Substitutions in a minibinder against a cyanobacterial nuclease

The starting design was a helical minibinder of 87 residues that sat against a nuclease from Cyanobacteriota, mainly through its second and third helices and the loop between them. All structures and all changes in binding described here were computed, and none was measured.

Target sequence, possibly a single domain of the protein: MVQALSDDSFQADVEHLSLLTTDLWYPSETDAPVTVVAWPAPLADPWPPLPSGSVVTEHPADQFFRPILSQPFWHSAQGEHLAQRYQALQDFLYTHLTNLRTYRVGQVEVTLSIMGHHASGGCLGVQTTLVET

Starting design: MSKKERRREEMKRESRAFFEELLEIAREEGLEENAANAEELLGKDVDLSESQMRTVLKNFEKQGNMSEAEQREVARRALEAMERALQ

The two are predicted to dock like this:
Amino acid sequence: MVQALSDDSFQADVEHLSLLTTDLWYPSETDAPVTVVAWPAPLADPWPPLPSGSVVTEHPADQFFRPILSQPFWHSAQGEHLAQRYQALQDFLYTHLTNLRTYRVGQVEVTLSIMGHHASGGCLGVQTTLVET
Amino acid sequence: MSKKERRREEMKRESRAFFEELLEIAREEGLEENAANAEELLGKDVDLSESQMRTVLKNFEKQGNMSEAEQREVARRALEAMERALQ
């Protein structure tokens, strides 16, 4: 019973997160989509096995959203509605997950993710791609 | 100036040209809200990404109740203005 409720709530949260990220982009020089990352079972690390030599760094959770939400565009009539989408995404993650952290994987082509632990035991979050030269 | 700084300056020039063209279109068509929005963004000296520009275009088209043909013409003019800004 408890496991079945946890599995149902995990899938419901994955579906909600998918709706929040539909056609959502991370505004950068790369300008890549934001996509859901979901692992229904606990992982030692919040990411899948990586190629040899991969660099992973861990950062405070707010590093994912701070660069987006600090831009002047979001304080304009044109950007306000889209900024609300990023706020809603942030609120959802902070409300439904614990131990949230931002991860950067790679060096030139960087996978940027924000991931946390779900009450069901799984890991959930979102990711995007950056190119940093 | 570094390569990163040069690209950011180019993005600012593109963004300025983008909004200047939208403002011109808005004034030609008598679209007061569209014009006010473009003027606001020009004042903020932004360096928009492609997805942010796409969002602005979508909003511009919606606020102007534009046909598909009008939407294509706005996009064409905006892109042309941005290309000129980098020459």

Binder residues Leu41, Val46, Leu48, Gln52 and Val56 gathered around the target's Phe73. To one side, the binder's Ser49, Glu50 and Ser51 hydrogen-bonded to target Asp31. To the other, its Asn37, Glu40, Lys44 and Asn59 met the target stretch from Pro72 to Gln78. Each mutant was made from the best design so far and compared with it, and every substitution was in the binder.

For Asn59 to Leu, in helix 3, the model expected binding to fall. Asn59 had hydrogen-bonded to the backbone and side chain of target Gln78. The mutant could not be placed reliably on the target, but leucine has no polar group to make such bonds, which probably explained the loss.

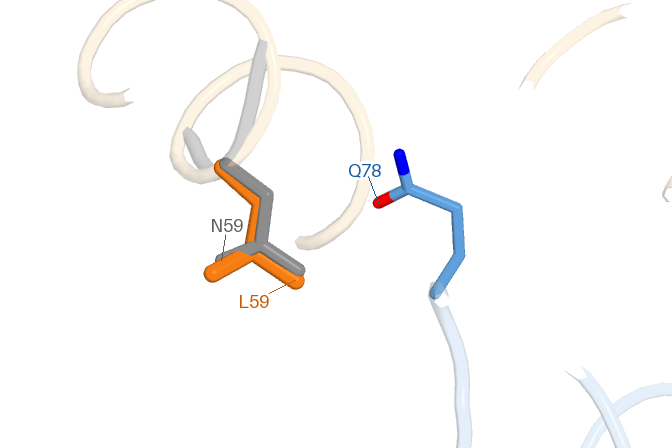
Asn59 to Leu beside target Gln78, overlaid on the earlier pose, with the old side chain gray, the new one orange and the target blue. Only one of the repeated predictions is pictured each time, with dashes for its possible hydrogen bonds; the text goes by what most predictions agree on, which may be fewer bonds.

The predicted outcome of Glu40 to Tyr with Val56 to Ala was a loss of engagement. Glu40, in helix 2, had rested against target Ser76 and hydrogen-bonded to the backbone of Ala77, while Val56, in helix 3, had touched target Phe73. The new arrangement was uncertain, and either substitution could have been responsible.

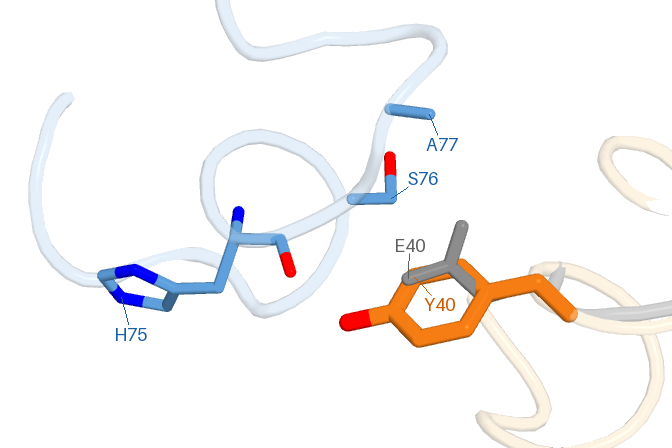
Glu40 to Tyr, overlaid on the earlier pose, near target His75, Ser76 and Ala77.

Ser51 to Tyr, near the start of helix 3, seemed to enhance predicted affinity greatly. The serine had touched target Trp25 and bonded to Asp31 through both its hydroxyl and its backbone. Tyrosine kept the backbone bond, gave up the other, and lay against target Trp25, Asp31 and Leu82. Its ring probably covered a hydrophobic surface that serine was too small to span. This mutant became the best design so far, and Tyr51 was carried forward.

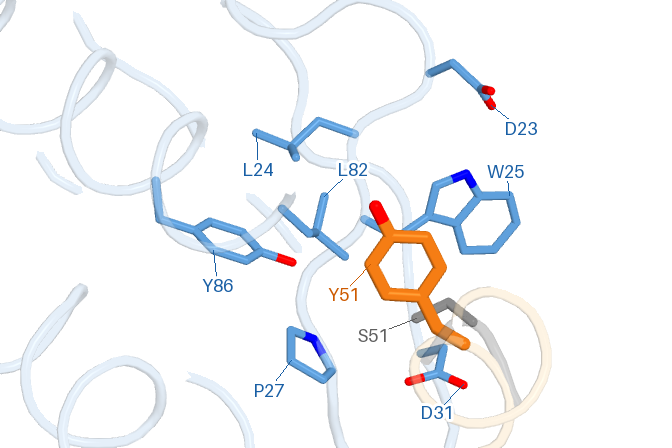
Ser51 to Tyr among target residues including Trp25, Asp31 and Leu82.

Arg7 to Tyr, in helix 1, was computed to be highly unfavorable for binding. Both side chains lay against target Glu29, so the contact itself survived. The removal of a positive charge beside this acidic residue may have mattered, although the contacts alone did not explain so large an effect.

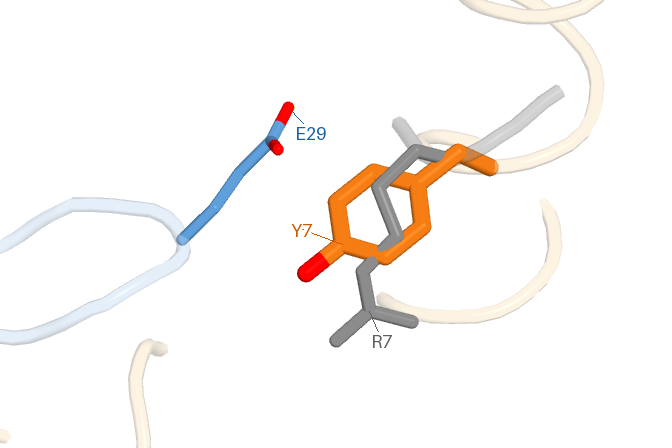
Arg7 to Tyr next to target Glu29.

For Gln52 to Val, in helix 3, the model expected binding to fall sharply. Gln52 had fitted among target Pro27, Phe73 and Trp74 while hydrogen-bonding to Gln71. No dependable complex emerged for the mutant. Short, branched and nonpolar, valine presumably could neither reach as far nor replace the amide.

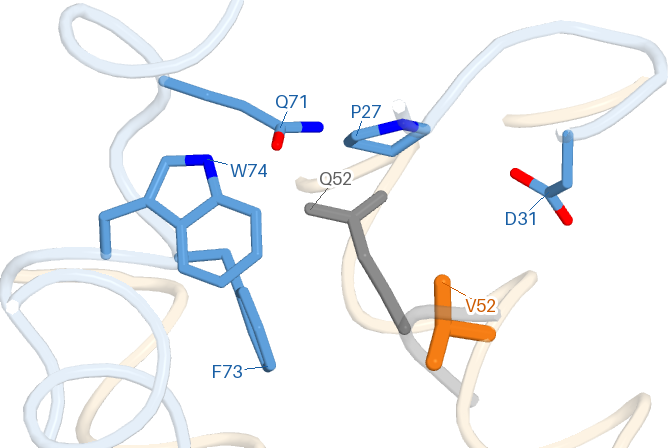
Gln52 to Val, overlaid on the earlier pose, near target Pro27, Gln71, Phe73 and Trp74.

The modelled outcome of Lys3 to Ile with Gln52 to Ala was a large loss of engagement. Lys3, in helix 1, had only grazed target Thr133, whereas Gln52 had been central to the interface. Truncating the glutamine was thus the likelier cause, but neither substitution was tried alone, and the mutant's position on the target was unresolved.

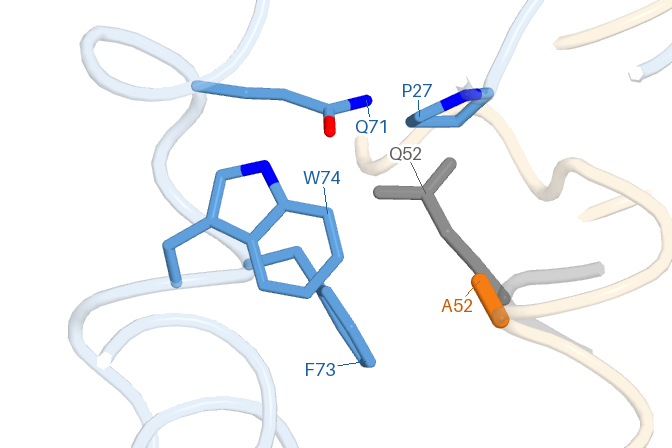
Gln52 to Ala, overlaid on the earlier pose, with target Pro27, Gln71, Phe73 and Trp74.

Glu40 to Asp with Gln63 to Phe seemed to diminish predicted affinity severely. Aspartate kept the charge of Glu40 but may have been too short to reach the backbone of target Ala77. Gln63, in a loop, had only brushed target Gln78. The model gave no trustworthy structure, and the two effects could not be separated.

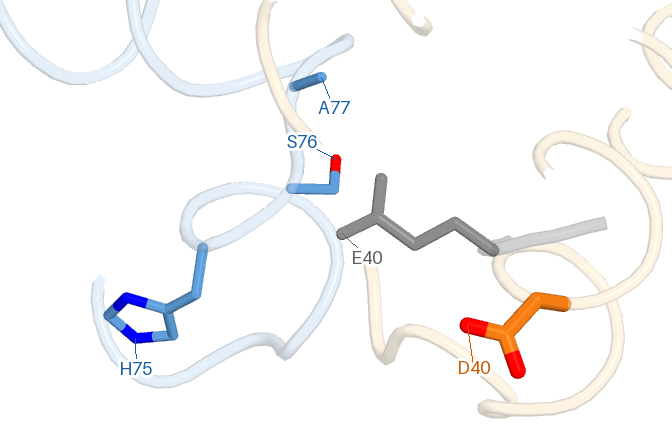
Glu40 to Asp, overlaid on the earlier pose, beside target His75, Ser76 and Ala77.

Met11 to Arg, in helix 1, was predicted to be roughly neutral for binding. Methionine had scarcely reached target Glu29, and arginine formed a salt bridge with it, while binder Ser49 lost contact with target Pro27. A salt bridge often gains little over the interactions its charges already have with water, which may have been the case here. Met11 was retained.

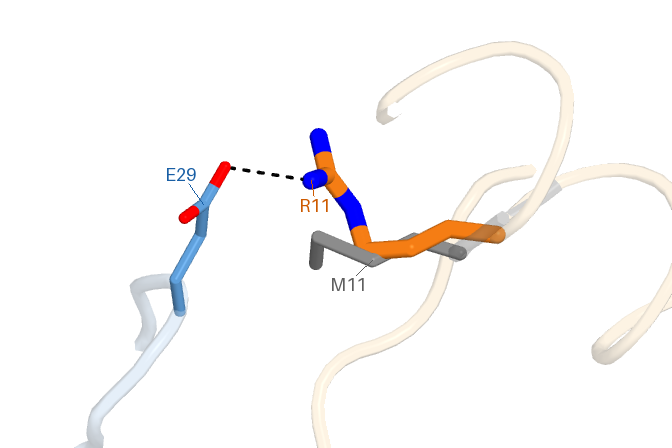
Met11 to Arg beside target Glu29.

For Gln52 to Tyr, the model expected binding to fall steeply. It could not settle on a placement for the mutant. The rigid ring may have been too bulky for the space among target Pro27, Phe73 and Trp74, or unable to reproduce the bond to Gln71. Together with valine, it suggested that this site depended on both shape and polarity.

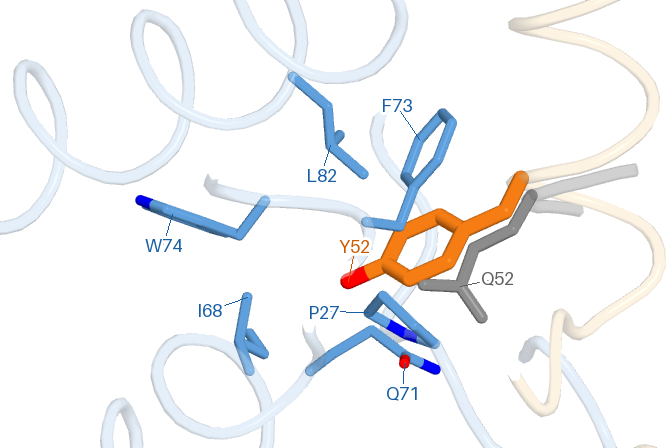
Gln52 to Tyr among target residues including Pro27, Gln71, Phe73 and Trp74.

The computed outcome of Thr55 to Leu, in helix 3, was a loss of engagement. Leucine touched target Leu82, as threonine had, but the surrounding contacts shifted. Binder Val46 reached target Pro72 and binder Val56 reached target Gln78, while Gln78 lost its contact with binder Leu41 and its backbone bond to binder Asn59. The disturbance around Gln78 apparently outweighed the new packing.

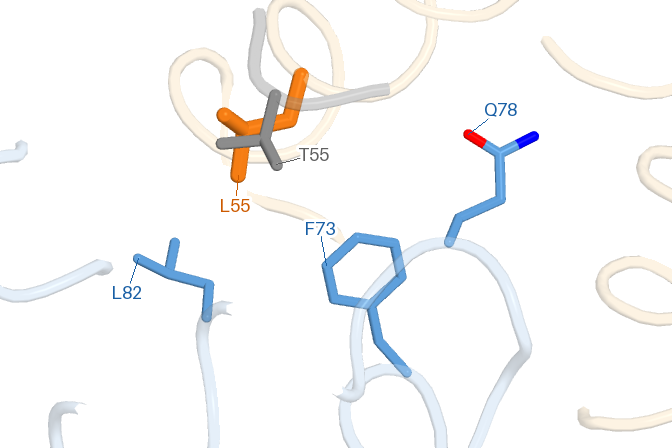
Thr55 to Leu with target Phe73, Gln78 and Leu82.

Asp47 to Glu, in the loop between helices 2 and 3, seemed to diminish predicted affinity. In the best design so far, Asp47 hydrogen-bonded to target Gln71 through its backbone and its side chain. Glutamate made no consistent contact with the target. Because the charge was unchanged, the extra methylene group probably spoiled the local geometry.

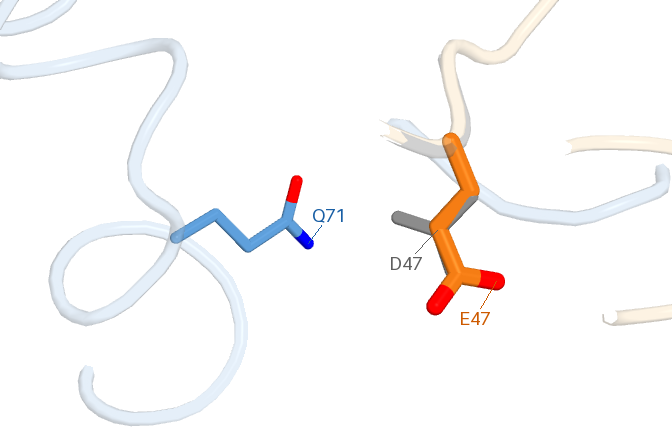
Asp47 to Glu next to target Gln71.

Tyr51 to Ser with Gln52 to Met was strongly unfavorable for modelled binding. Serine bonded to target Asp31 and the backbone of Ser28 but no longer covered Trp25 and Leu82. Methionine lay against target Gln71, Phe73 and Trp74 without a hydrogen bond. Binder Arg7, Lys44 and Ser49 also parted from target Glu29, Pro72 and Pro27, respectively. Removing the tyrosine might have accounted for the loss by itself, so the effect of methionine remained unclear.

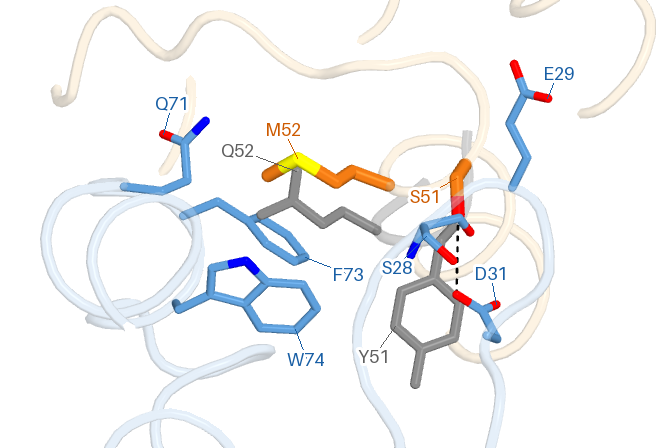
Tyr51 to Ser and Gln52 to Met, with the old binder overlaid on the new pose, near target Ser28, Asp31, Gln71, Phe73 and Trp74.

For Glu40 to Leu with Asp47 to Ser, the model expected binding to fall a long way. Both substitutions removed carboxylates that had accepted hydrogen bonds, from the backbone of target Ala77 and from target Gln71, respectively. Either removal could have contributed, and the modelled complex was too uncertain to show what replaced them.

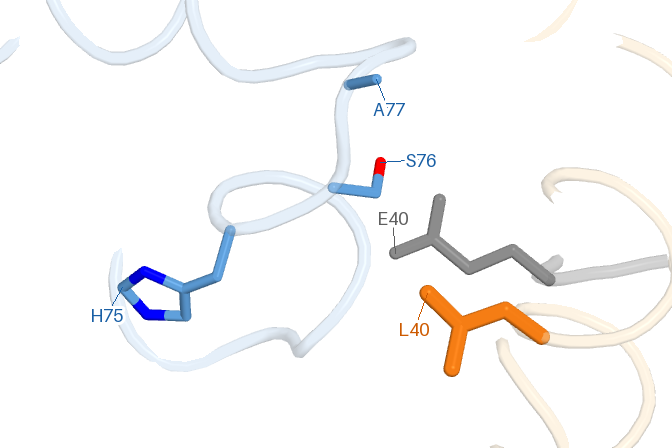
Glu40 to Leu near target His75, Ser76 and Ala77.

The predicted outcome of Val46 to Thr with Tyr51 to Ile was a major loss of engagement. Threonine introduced a hydroxyl at a loop position that had touched target Phe73, and isoleucine removed the ring that had spanned target Trp25 and Leu82. Both were plausible costs, but no reliable structure was obtained and neither was isolated.

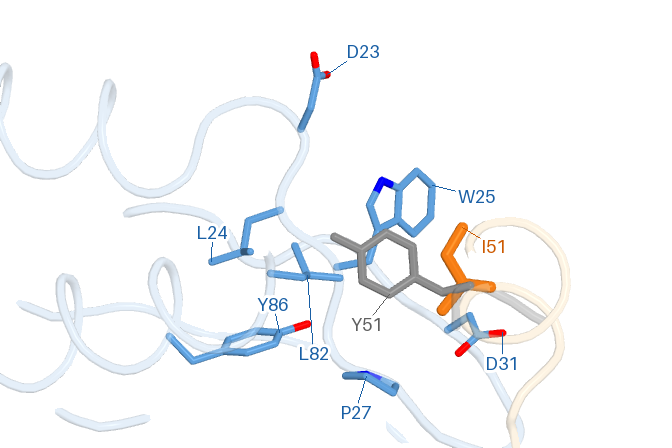
Tyr51 to Ile among target residues including Trp25, Asp31 and Leu82.

Tyr51 to Val, made alone, seemed to diminish computed affinity drastically. Its contacts could not be assigned with confidence. Valine is hydrophobic but short, so the advantage of tyrosine probably came from the reach and flat face of its ring, and perhaps its hydroxyl, more than from hydrophobicity alone.

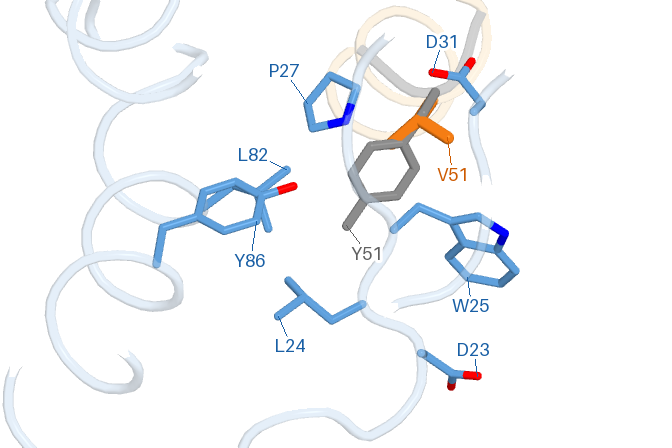
Tyr51 to Val with target residues including Trp25, Asp31 and Leu82.

Gln63 to Leu was predicted to be very unfavorable for binding. This loop residue had made only a glancing contact with target Gln78, yet the mutant had no well-defined position on the target. The contacts did not explain the result, which showed that a peripheral position could still be sensitive in the model.

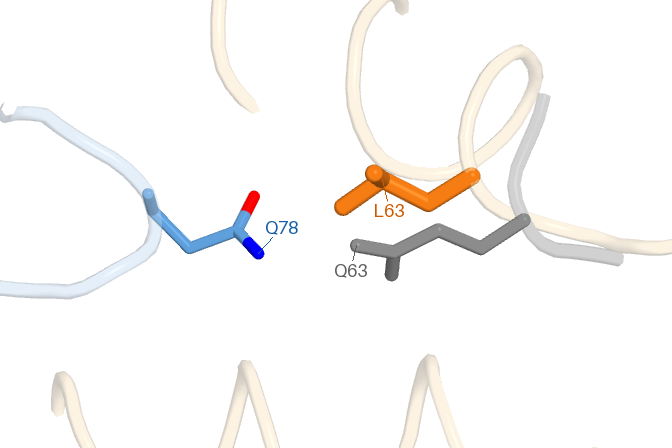
Gln63 to Leu, overlaid on the earlier pose, beside target Gln78.

For Asn37 to Phe, in helix 2, the model expected binding to fall substantially. The ring kept the asparagine's contact with target Gln78 and also reached Ser76. However, binder Glu40 and Leu41 both lost contact with target Ser76, and Glu40 lost its bond to the backbone of target Ala77. The larger side chain appeared to gain its contact by displacing its neighbors.

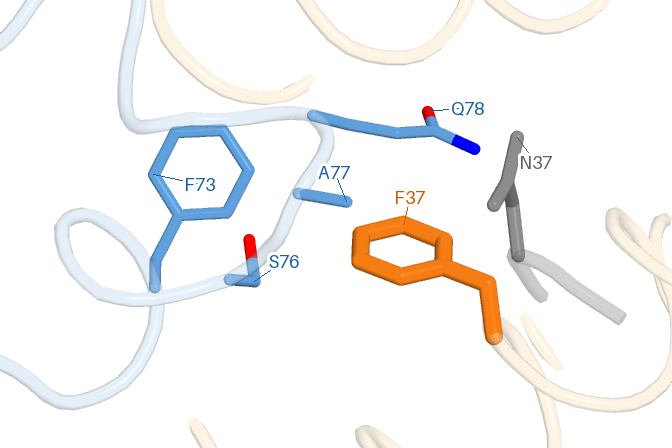
Asn37 to Phe with target Phe73, Ser76, Ala77 and Gln78.

The modelled outcome of Glu40 to His with Val56 to Gln was a heavy loss of engagement. Histidine may have been unable to maintain the bond to target Ala77, and glutamine put a polar amide where valine had met target Phe73. The binding arrangement was indeterminate. As in the earlier Glu40 mutants, the accompanying substitution prevented the loss from being assigned to one position.

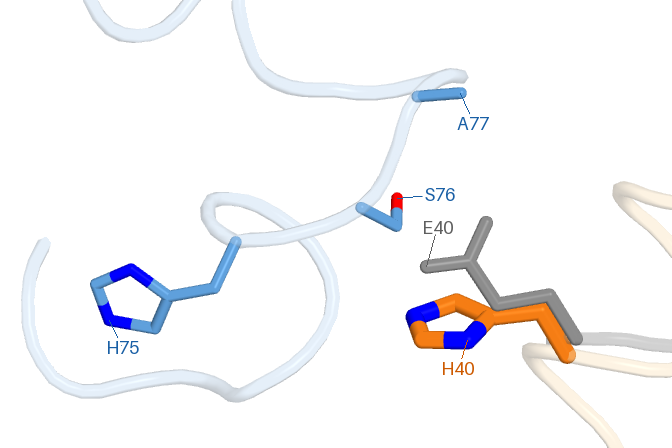
Glu40 to His, overlaid on the earlier pose, near target His75, Ser76 and Ala77.

Lys44 to Leu, in helix 2, with Thr55 to His, in helix 3, seemed to enhance predicted affinity. Leu44 kept the lysine's contact with target Pro72, which binder Val46 now also touched, although neither Leu44 nor binder Leu41 reached target Ser76. His55 stayed against target Leu82 and added a hydrogen bond to the backbone of Gln78, something leucine at that position could not offer. Nonpolar packing around the proline, the new bond, or both may have helped. The two substitutions were kept together.

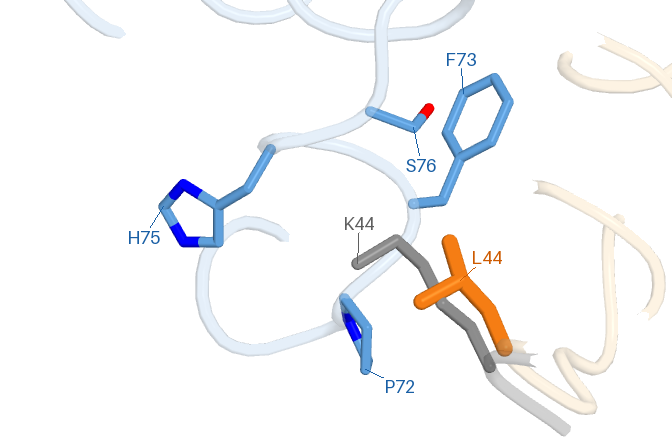
Lys44 to Leu with target Pro72, Phe73, His75 and Ser76.

This mutant was the best design overall. It carried Lys44 to Leu, Ser51 to Tyr and Thr55 to His, and it was predicted to bind far better than the starting design, with a confidently modelled interface. In this complex, binder Tyr51 also hydrogen-bonded to the backbone of target Trp25.

Final design: MSKKERRREEMKRESRAFFEELLEIAREEGLEENAANAEELLGLDVDLSEYQMRHVLKNFEKQGNMSEAEQREVARRALEAMERALQ

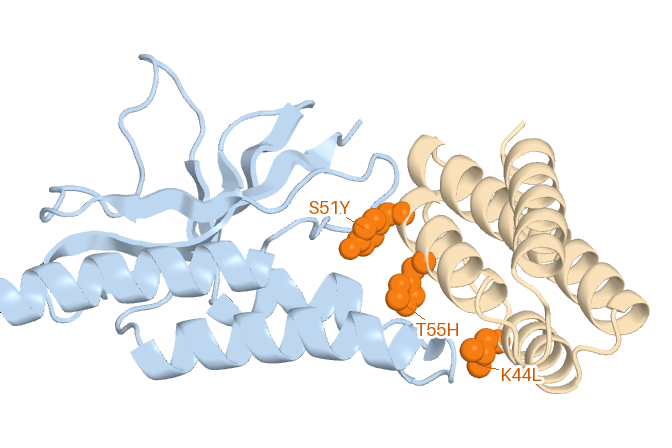
The final complex, with the target pale blue, the binder pale orange and the substituted side chains Leu44, Tyr51 and His55 as orange spheres.

Taken together, the predictions favored a nonpolar center bordered by closely fitted hydrogen bonds. At the center, the binder's aliphatic Leu41, Val46, Leu48 and Val56 surrounded target Phe73, with Leu44 and Val46 against target Pro72. The clearest preferences were for tyrosine at binder position 51, spanning target Trp25 and Leu82, and glutamine at 52, fitting among target Pro27, Phe73 and Trp74 while bonding to Gln71. Around them, the model favored the short polar side chains of Asp47 for target Gln71 and Asn59 for target Gln78, along with the positive Arg7 beside target Glu29. The best design also bonded to target Asp31 through binder residues 49 to 51, and to the target backbone through Glu40 and His55, although the evidence for Glu40, Leu44 and His55 came only from paired substitutions.

The predictions argued against small or branched residues at binder position 51, replacing Gln52, lengthening Asp47 and placing a bulky ring at 37. They also disfavored leucine at 55, 59 or 63, near target Gln78, where polar side chains fared better in each comparison.